# Substitutions in an antibody Fv against an Aliarcobacter butzleri acyltransferase

The target was an acyltransferase from Aliarcobacter butzleri.

Target sequence: MLNKLNRKNGVNIKPGFYCVVGANISCGNNVNLNDTKIIDYGKVIIGDNVKFSGDNLILTSNHDIKDFNIVNIENVEIESNVWITYRCIILPGVKIGENSIIGAGSVVTKNIPANVIAAGNPCRVIKEIEK

Starting Fv, numbered sequentially along each chain: VH: EVQLQESGPSLVKPSQTLSLTCSVTGDSVSSQRRSWIRKFPGNKLEYMGYIKSDGGTYYHPSLKSRISITRDTSKNQHYLQLSSVTTEDTATYYCANANLNYWGEGTLVTVSA VL: DIVLTQSPATLSVTPGDSVSLSCRASQSVGDLLHWYQQKSHESPRLLIKYADQLASGIPSRFSGSGSGTDFTLSINSVETEDFGMYFCQQLDSDPWTFGGGTKLEIK

Computed backbone of the complex, before any changes:
Amino acid sequence: MLNKLNRKNGVNIKPGFYCVVGANISCGNNVNLNDTKIIDYGKVIIGDNVKFSGDNLILTSNHDIKDFNIVNIENVEIESNVWITYRCIILPGVKIGENSIIGAGSVVTKNIPANVIAAGNPCRVIKEIEK
Amino acid sequence: EVQLQESGPSLVKPSQTLSLTCSVTGDSVSSQRRSWIRKFPGNKLEYMGYIKSDGGTYYHPSLKSRISITRDTSKNQHYLQLSSVTTEDTATYYCANANLNYWGEGTLVTVSA
Amino acid sequence: DIVLTQSPATLSVTPGDSVSLSCRASQSVGDLLHWYQQKSHESPRLLIKYADQLASGIPSRFSGSGSGTDFTLSINSVETEDFGMYFCQQLDSDPWTFGGGTKLEIK
């Protein structure tokens, strides 16, 4: 599984980790993917020191609402030092800014700025991380 | 208390490189992304770009061929360089933190022969 | 680039009036919109973050509302210190962009 990923050093997975392609996933150093499910028909770009606490899902594709035979692919980007906690869903096209924390149970439908704590469904910024 | 302060020449000749320094106190320059914004005569604001905690950069597409944002962690400073300036680059230049809740005082740079 | 259109361009009011300023985005930015105040010879000051969250140290007479493409900054009972420029800024998509501003001036 890990040998299919475009990754640097210190990338870890646990039982339950799943990806569709693998080759569309790129990771920097010291990434804990845990048991994350990654539907990587599009690119999933993960920086350094990113942590997933468990039971998370990353999506890169949707069917078109008006024509189910059309699949829309959008990449996901998770910048360095992001912590995605438990049972979060990250939708296609989302960029999560560096140093941010995504609270448990969140559905991330839009980009998340850097240096924030965000949570909810839809995920919203709760507070900024000072320093 | 976090403070940001711009410094550099107030007058630059056309075709030269504009070089500005942002000095950061109360926080590490590498703890978050650091931004440059400029305000043109007539109150138009333009977000120029940033340098991330990991050293990666983003530049506004219209500036991409002329802009460089760098930093020096030992001096706790980040820098803007804008090459090949014209009179259209006359503006007040600000540095700011990641989400633009702290801004420097701004420095007016006039590009004139 | 996402274009932010602010209206009116100028708003003349008497202290004590309540006012609303508009910002419209050319495409949805969700709730990723900030409002700034800028007085003459000063740096922009963050007033409202993420459409409706009051920034630290900002008086409660300021409030924000809206999502998607239509956003409003409201000032309840304008004070003399409130006169100056107001800008909206989206942080949904690179490049981040600013509105053209609304000037709040004394009548």

All structures and all judgments about binding were computed, not measured.

## Trial 1

Glycine went in place of light-chain Ser28, and asparagine in place of light-chain Tyr50. The serine had grazed target Lys110, while the tyrosine, in CDR-L2, lay against target Pro113 and Val125 and hydrogen-bonded to Glu128.

With both made, predicted recognition deteriorated sharply, and no reliable complex emerged. Losing the aromatic ring was a plausible cause, but the substitutions were not tested separately.

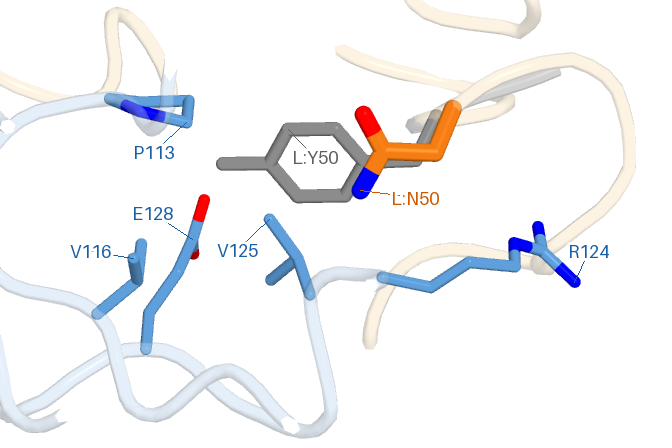
Asparagine in place of light-chain Tyr50, overlaid on the earlier pose near Pro113, Val125 and Glu128, with the old side chain gray, the new orange and target residues blue. In every panel, a dashed line is a polar contact in that particular model; the description keeps to bonds found in a majority of the models.

## Trial 2

Tryptophan went in place of light-chain Asp31, a CDR-L1 residue that rested against target Arg124 and formed a salt bridge with it.

This lowered predicted affinity greatly, leaving the binding mode uncertain. The bulky, neutral indole presumably could not replace a compact carboxylate beside the arginine.

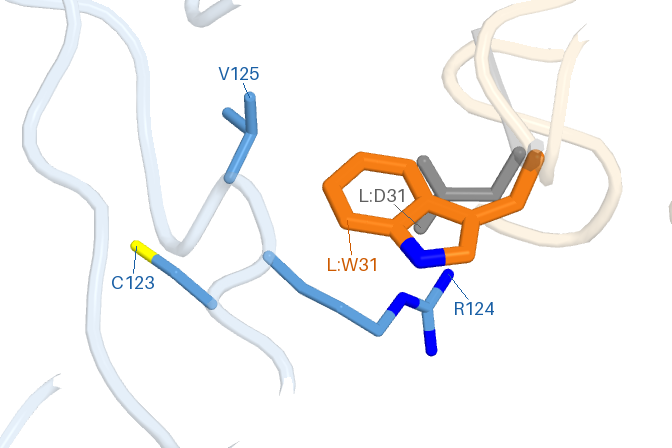
Tryptophan in place of light-chain Asp31, overlaid on the earlier pose near target Arg124 and Val125.

## Trial 3

Lysine was tried in place of the same light-chain Asp31, the partner of target Arg124.

The modelled grip loosened severely, again without a trustworthy pose. Reversing the charge probably turned attraction to the arginine into repulsion.

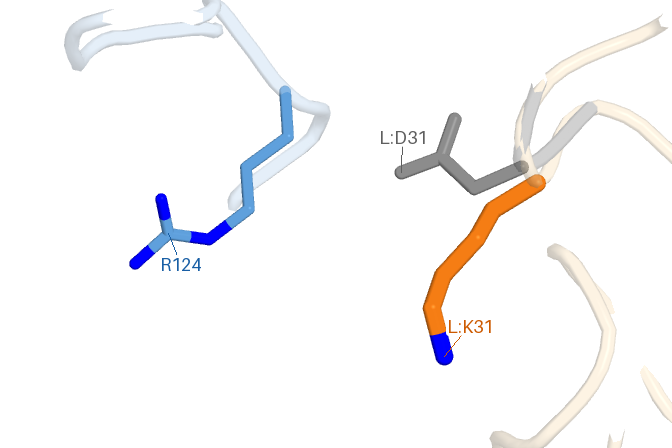
Lysine in place of light-chain Asp31, with target Arg124.

## Trial 4

Isoleucine went in place of heavy-chain Tyr50, which only brushed target Lys95 from CDR-H2.

Predicted recognition continued essentially unaltered, and the substitution was not kept. Isoleucine made no lasting contact, and the pose shifted. Heavy-chain Arg33 traded target Glu79 and Glu98 for Asn115 and the Ile129 backbone. Heavy-chain Gln32 met target Glu130, while heavy-chain Asp27 left Lys131. These changes may have balanced out.

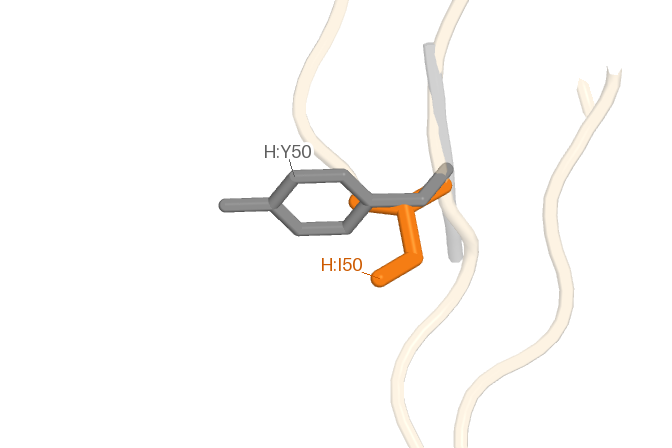
Isoleucine in place of heavy-chain Tyr50, with the old binder overlaid on the new pose.

## Trial 5

Tyrosine went in place of heavy-chain Arg33, and valine in place of light-chain Tyr50. The arginine, in CDR-H1, had a salt bridge to target Glu79 and a backbone hydrogen bond to Glu98. The original tyrosine engaged target Pro113, Val125 and Glu128.

Together they cut predicted affinity drastically, and the Fv could not be placed with confidence. Either the lost charge or the lost light-chain ring could have been responsible.

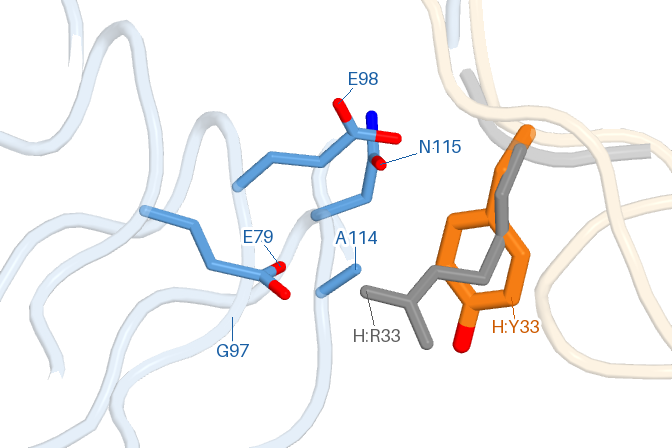
Tyrosine in place of heavy-chain Arg33, overlaid on the earlier pose near target Glu79 and Glu98.

## Trial 6

Phenylalanine went in place of light-chain Leu32, which nestled against target Asn111 and Pro113.

The computed grip became far looser, with no dependable pose. Both side chains are hydrophobic, so the larger, rigid ring was probably a poor steric fit.

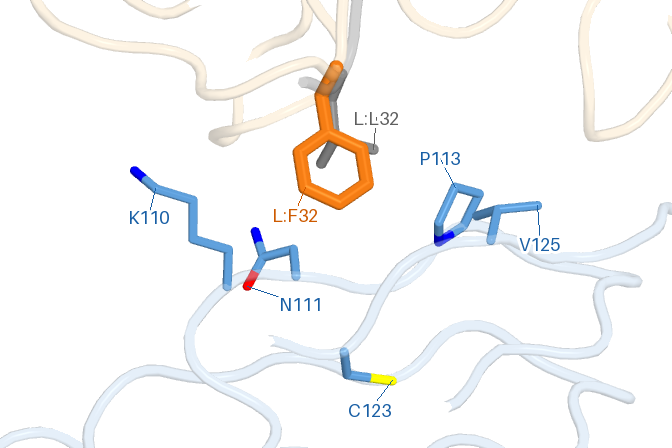
Phenylalanine in place of light-chain Leu32, with target Asn111 and Pro113.

## Trial 7

Glutamate went in place of light-chain Asp92, a CDR-L3 residue with a backbone hydrogen bond to target Asn111.

Predicted recognition deteriorated. The backbone bond survived, but light-chain Asp52 lost its salt bridge to target Arg124. The longer side chain gained nothing locally and may have disturbed the light chain's seating.

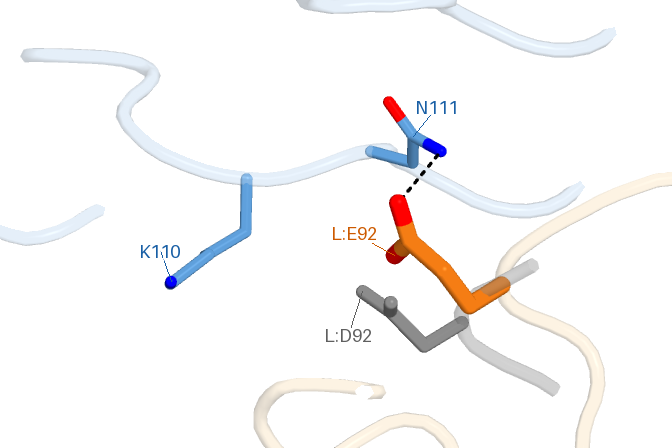
Glutamate in place of light-chain Asp92, with target Lys110 and Asn111.

## Trial 8

Arginine went in place of heavy-chain Asn101, which hydrogen-bonded to target Glu128 from CDR-H3.

This left predicted affinity about the same, and the starting design remained the current lead. The arginine formed no salt bridge and merely skimmed target Glu130. Closer packing of heavy-chain Asp54 with target Ser80, and light-chain Lys49 with Glu128, may have compensated, or the asparagine's bond may have mattered little.

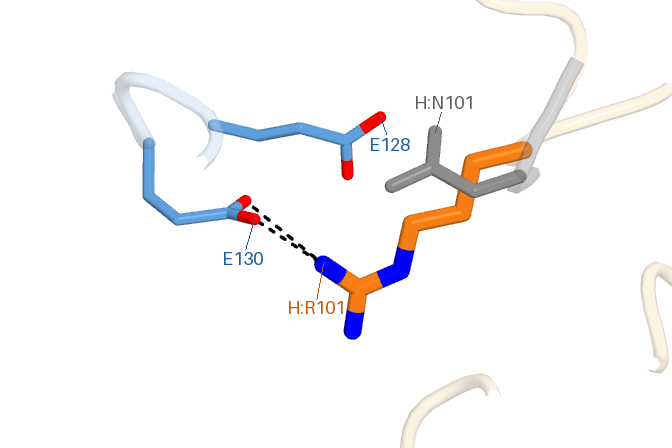
Arginine in place of heavy-chain Asn101, with target Glu128 and Glu130.

## Trial 9

Glutamate went in place of heavy-chain Asp54. This CDR-H2 residue hydrogen-bonded to target Ser80 while sitting near the like charge of Glu98.

The modelled grip loosened. Glutamate only grazed those residues, suggesting that its extra methylene spoiled the hydrogen-bond geometry.

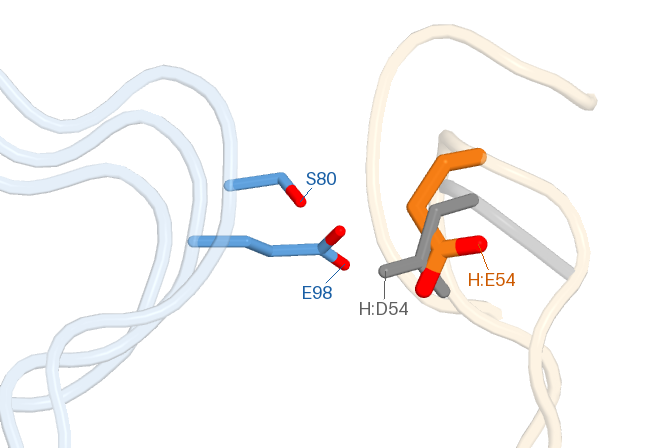
Glutamate in place of heavy-chain Asp54, with target Ser80 and Glu98.

## Trial 10

Asparagine went in place of heavy-chain Asp27, which leaned on target Lys131, and phenylalanine in place of light-chain Leu91, which lay against target Pro113.

Predicted recognition was essentially unchanged, and neither was kept. The asparagine made no persistent contact, while phenylalanine still met the proline. Light-chain Asp92 gained a hydrogen bond to target Asn111, and heavy-chain Ser53 lost one to Glu98. Both positions seemed tolerant, though opposing effects could have cancelled.

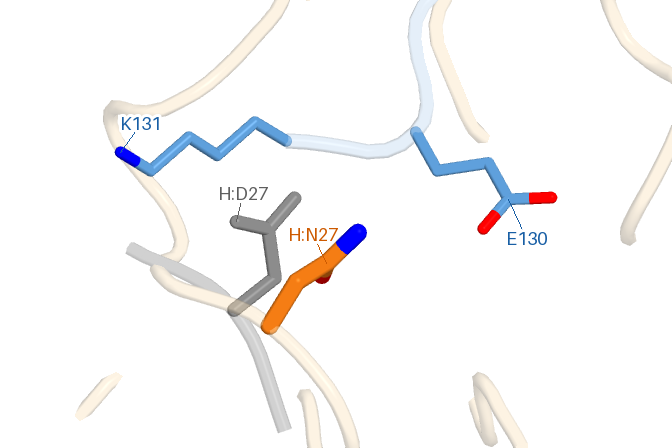
Asparagine in place of heavy-chain Asp27, with target Glu130 and Lys131.

## Trial 11

Glycine went in place of heavy-chain Asp54, the residue bonded to target Ser80 and close to Glu98.

This lowered predicted affinity. Glycine had no stable contact, and heavy-chain Asp27, Arg33 and Asn99 lost interactions with target Lys131, Glu98 and Ala114, respectively. Since glutamate had also fared worse, aspartate's particular fit apparently outweighed any charge repulsion.

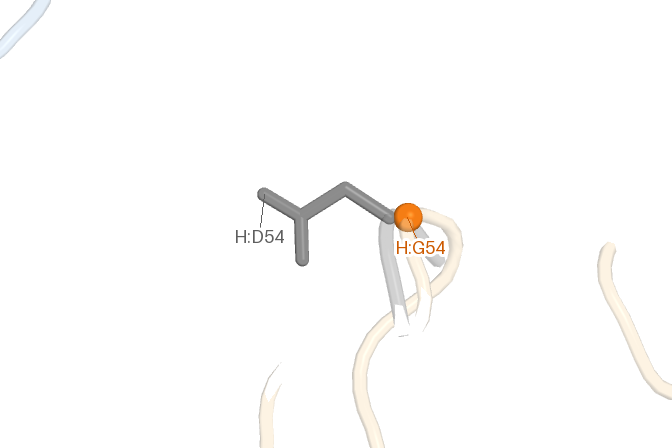
Glycine in place of heavy-chain Asp54, with the old binder overlaid on the new pose.

## Trial 12

Asparagine went in place of light-chain Asp92, whose contact was the backbone hydrogen bond to target Asn111.

The modelled grip tightened, and this variant became the current lead. Asparagine preserved that bond and added another to Asn111. Unlike glutamate, it kept aspartate's length, and its amide could donate as well as accept hydrogen bonds, which likely suited this partner.

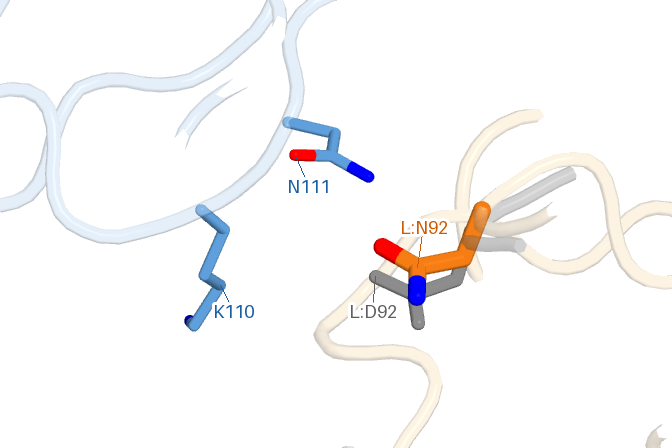
Asparagine in place of light-chain Asp92, with target Lys110 and Asn111.

## Trial 13

Glutamate went in place of light-chain Asp31, which still formed its salt bridge with target Arg124 in the current lead.

Predicted recognition deteriorated greatly, although glutamate kept the bridge. Backbone hydrogen bonds from light-chain Tyr50 to target Arg124 and from heavy-chain Ser31 to target Asn115 disappeared, while heavy-chain Asp54 moved from Glu98 toward Ser80. Alongside the tryptophan and lysine results, this suggested that the site needed a short side chain as well as a negative one.

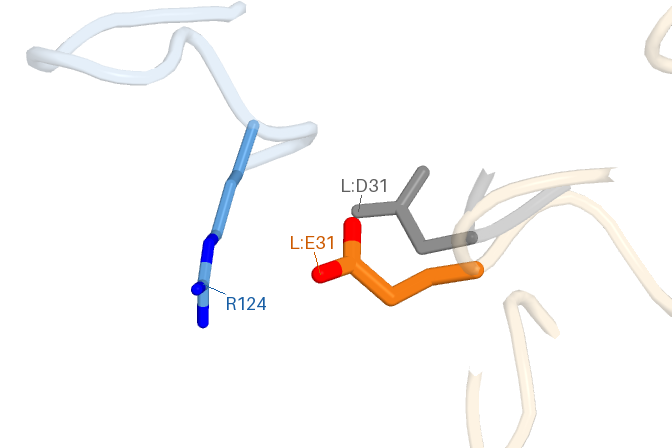
Glutamate in place of light-chain Asp31, with target Arg124.

## Trial 14

Asparagine went in place of light-chain Gly30, and isoleucine in place of light-chain Ser93. The glycine, in CDR-L1, had scarcely reached target Lys110, and the serine, in CDR-L3, had no consistent contact.

The pair raised predicted affinity, and both entered the current lead. Asn30 settled against Lys110, light-chain Asp31 gained a salt bridge to that lysine, and Ile93 stayed clear of the target. Better engagement of Lys110 was a plausible explanation, but neither substitution could be credited alone.

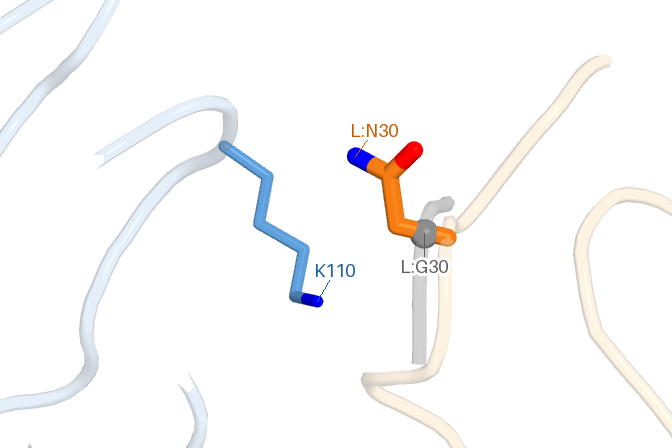
Asparagine in place of light-chain Gly30, with target Lys110.

## Trial 15

Aspartate went in place of heavy-chain Gly26, a CDR-H1 residue in marginal contact with target Lys131.

The computed grip stayed much as it was, and glycine was retained. Aspartate made no salt bridge and remained just as peripheral, perhaps because a chain-terminal lysine is too mobile to hold.

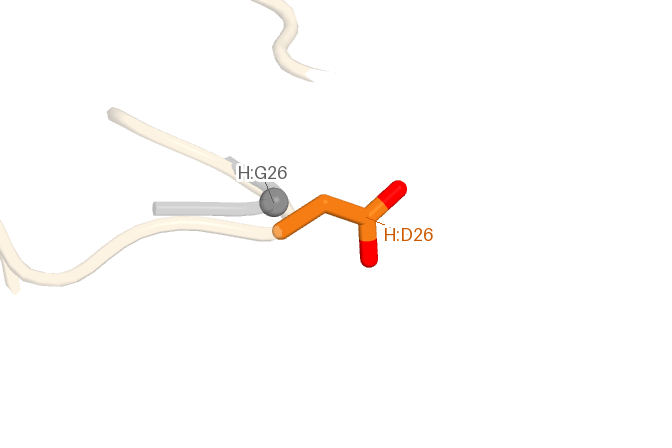
Aspartate in place of heavy-chain Gly26.

## Trial 16

Methionine went in place of heavy-chain Asn101, which in the current lead both hydrogen-bonded to and rested against target Glu128.

Predicted recognition improved, and methionine was carried forward. It lay against Glu128 without a hydrogen bond. Heavy-chain Asn99 also lost its bond to that glutamate, while heavy-chain Arg33 gained a salt bridge to target Glu98. Given arginine's neutral result, nonpolar packing may have been more useful here than polar bonding, though the distant bridge could also have contributed.

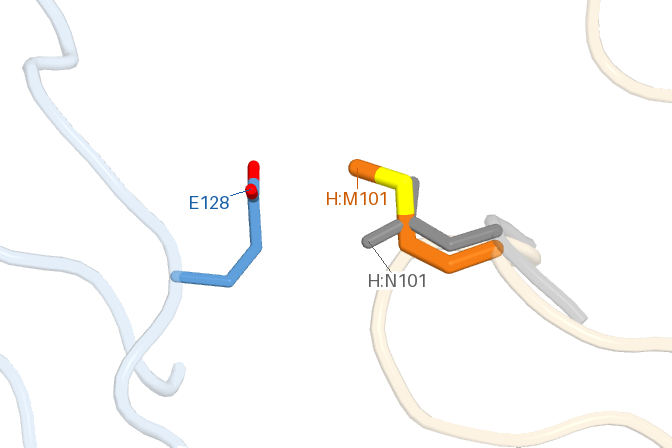
Methionine in place of heavy-chain Asn101, with target Glu128.

## Trial 17

Leucine went in place of heavy-chain Tyr102, which lightly touched target Glu130 from CDR-H3.

This kept predicted affinity roughly unchanged, and the substitution was not adopted. Leucine made no sustained contact, so the tyrosine's had probably contributed little.

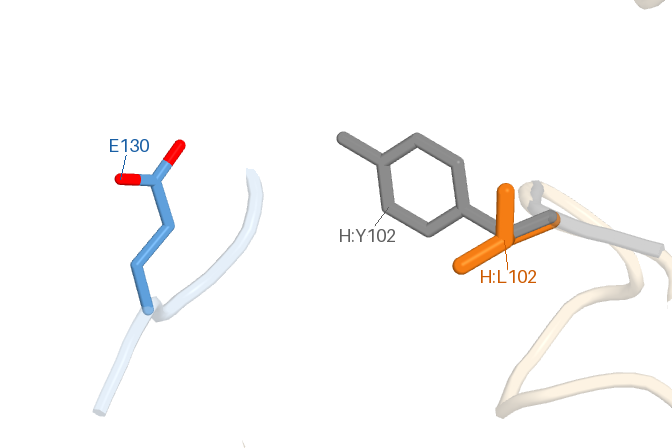
Leucine in place of heavy-chain Tyr102, with target Glu130.

## The best design and what the target favored

The best design came from trial 16 and carried light-chain Asn30, Asn92 and Ile93 with heavy-chain Met101. It was predicted to bind far better than the starting Fv, with a confidently modelled interface.

Final sequence: VH: EVQLQESGPSLVKPSQTLSLTCSVTGDSVSSQRRSWIRKFPGNKLEYMGYIKSDGGTYYHPSLKSRISITRDTSKNQHYLQLSSVTTEDTATYYCANANLMYWGEGTLVTVSA VL: DIVLTQSPATLSVTPGDSVSLSCRASQSVNDLLHWYQQKSHESPRLLIKYADQLASGIPSRFSGSGSGTDFTLSINSVETEDFGMYFCQQLNIDPWTFGGGTKLEIK

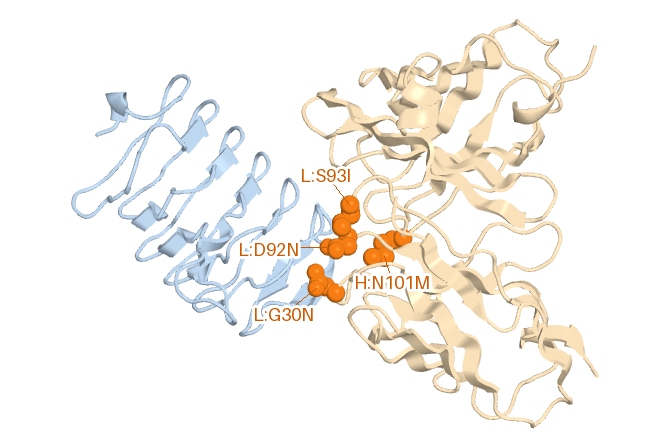
The final complex, with the target pale blue, the binder pale orange and the substituted side chains as orange spheres.

On the light chain, the predictions favored a short acid at position 31, bridging target Arg124 and Lys110, and leucine at 32, against Asn111 and Pro113. They also favored a short amide at 92, facing Asn111, and Asn30 with Ile93 as a pair. Light-chain Tyr50 spanned target Pro113, Arg124, Val125 and Glu128 and looked worth preserving, although it was only replaced in combination. Light-chain Lys49 and Asp52, never varied, supplied salt bridges to target Glu128 and Arg124.

On the heavy chain, they favored methionine at 101, against target Glu128, and aspartate at 54. Heavy-chain Arg33 offered a positive charge to target Glu79 and Glu98, though it too was never tested alone. Heavy-chain Ser31, Ser53 and Asn99 added hydrogen bonds around target Glu98, Asn99, Ala114 and Asn115.

The predictions argued against lengthening aspartate to glutamate at light-chain 31 or 92 or heavy-chain 54. They also disfavored bulk or positive charge at light-chain 31, phenylalanine at light-chain 32 and glycine at heavy-chain 54. Substitutions at the fringe, near target Glu130 and Lys131, offered little predicted gain.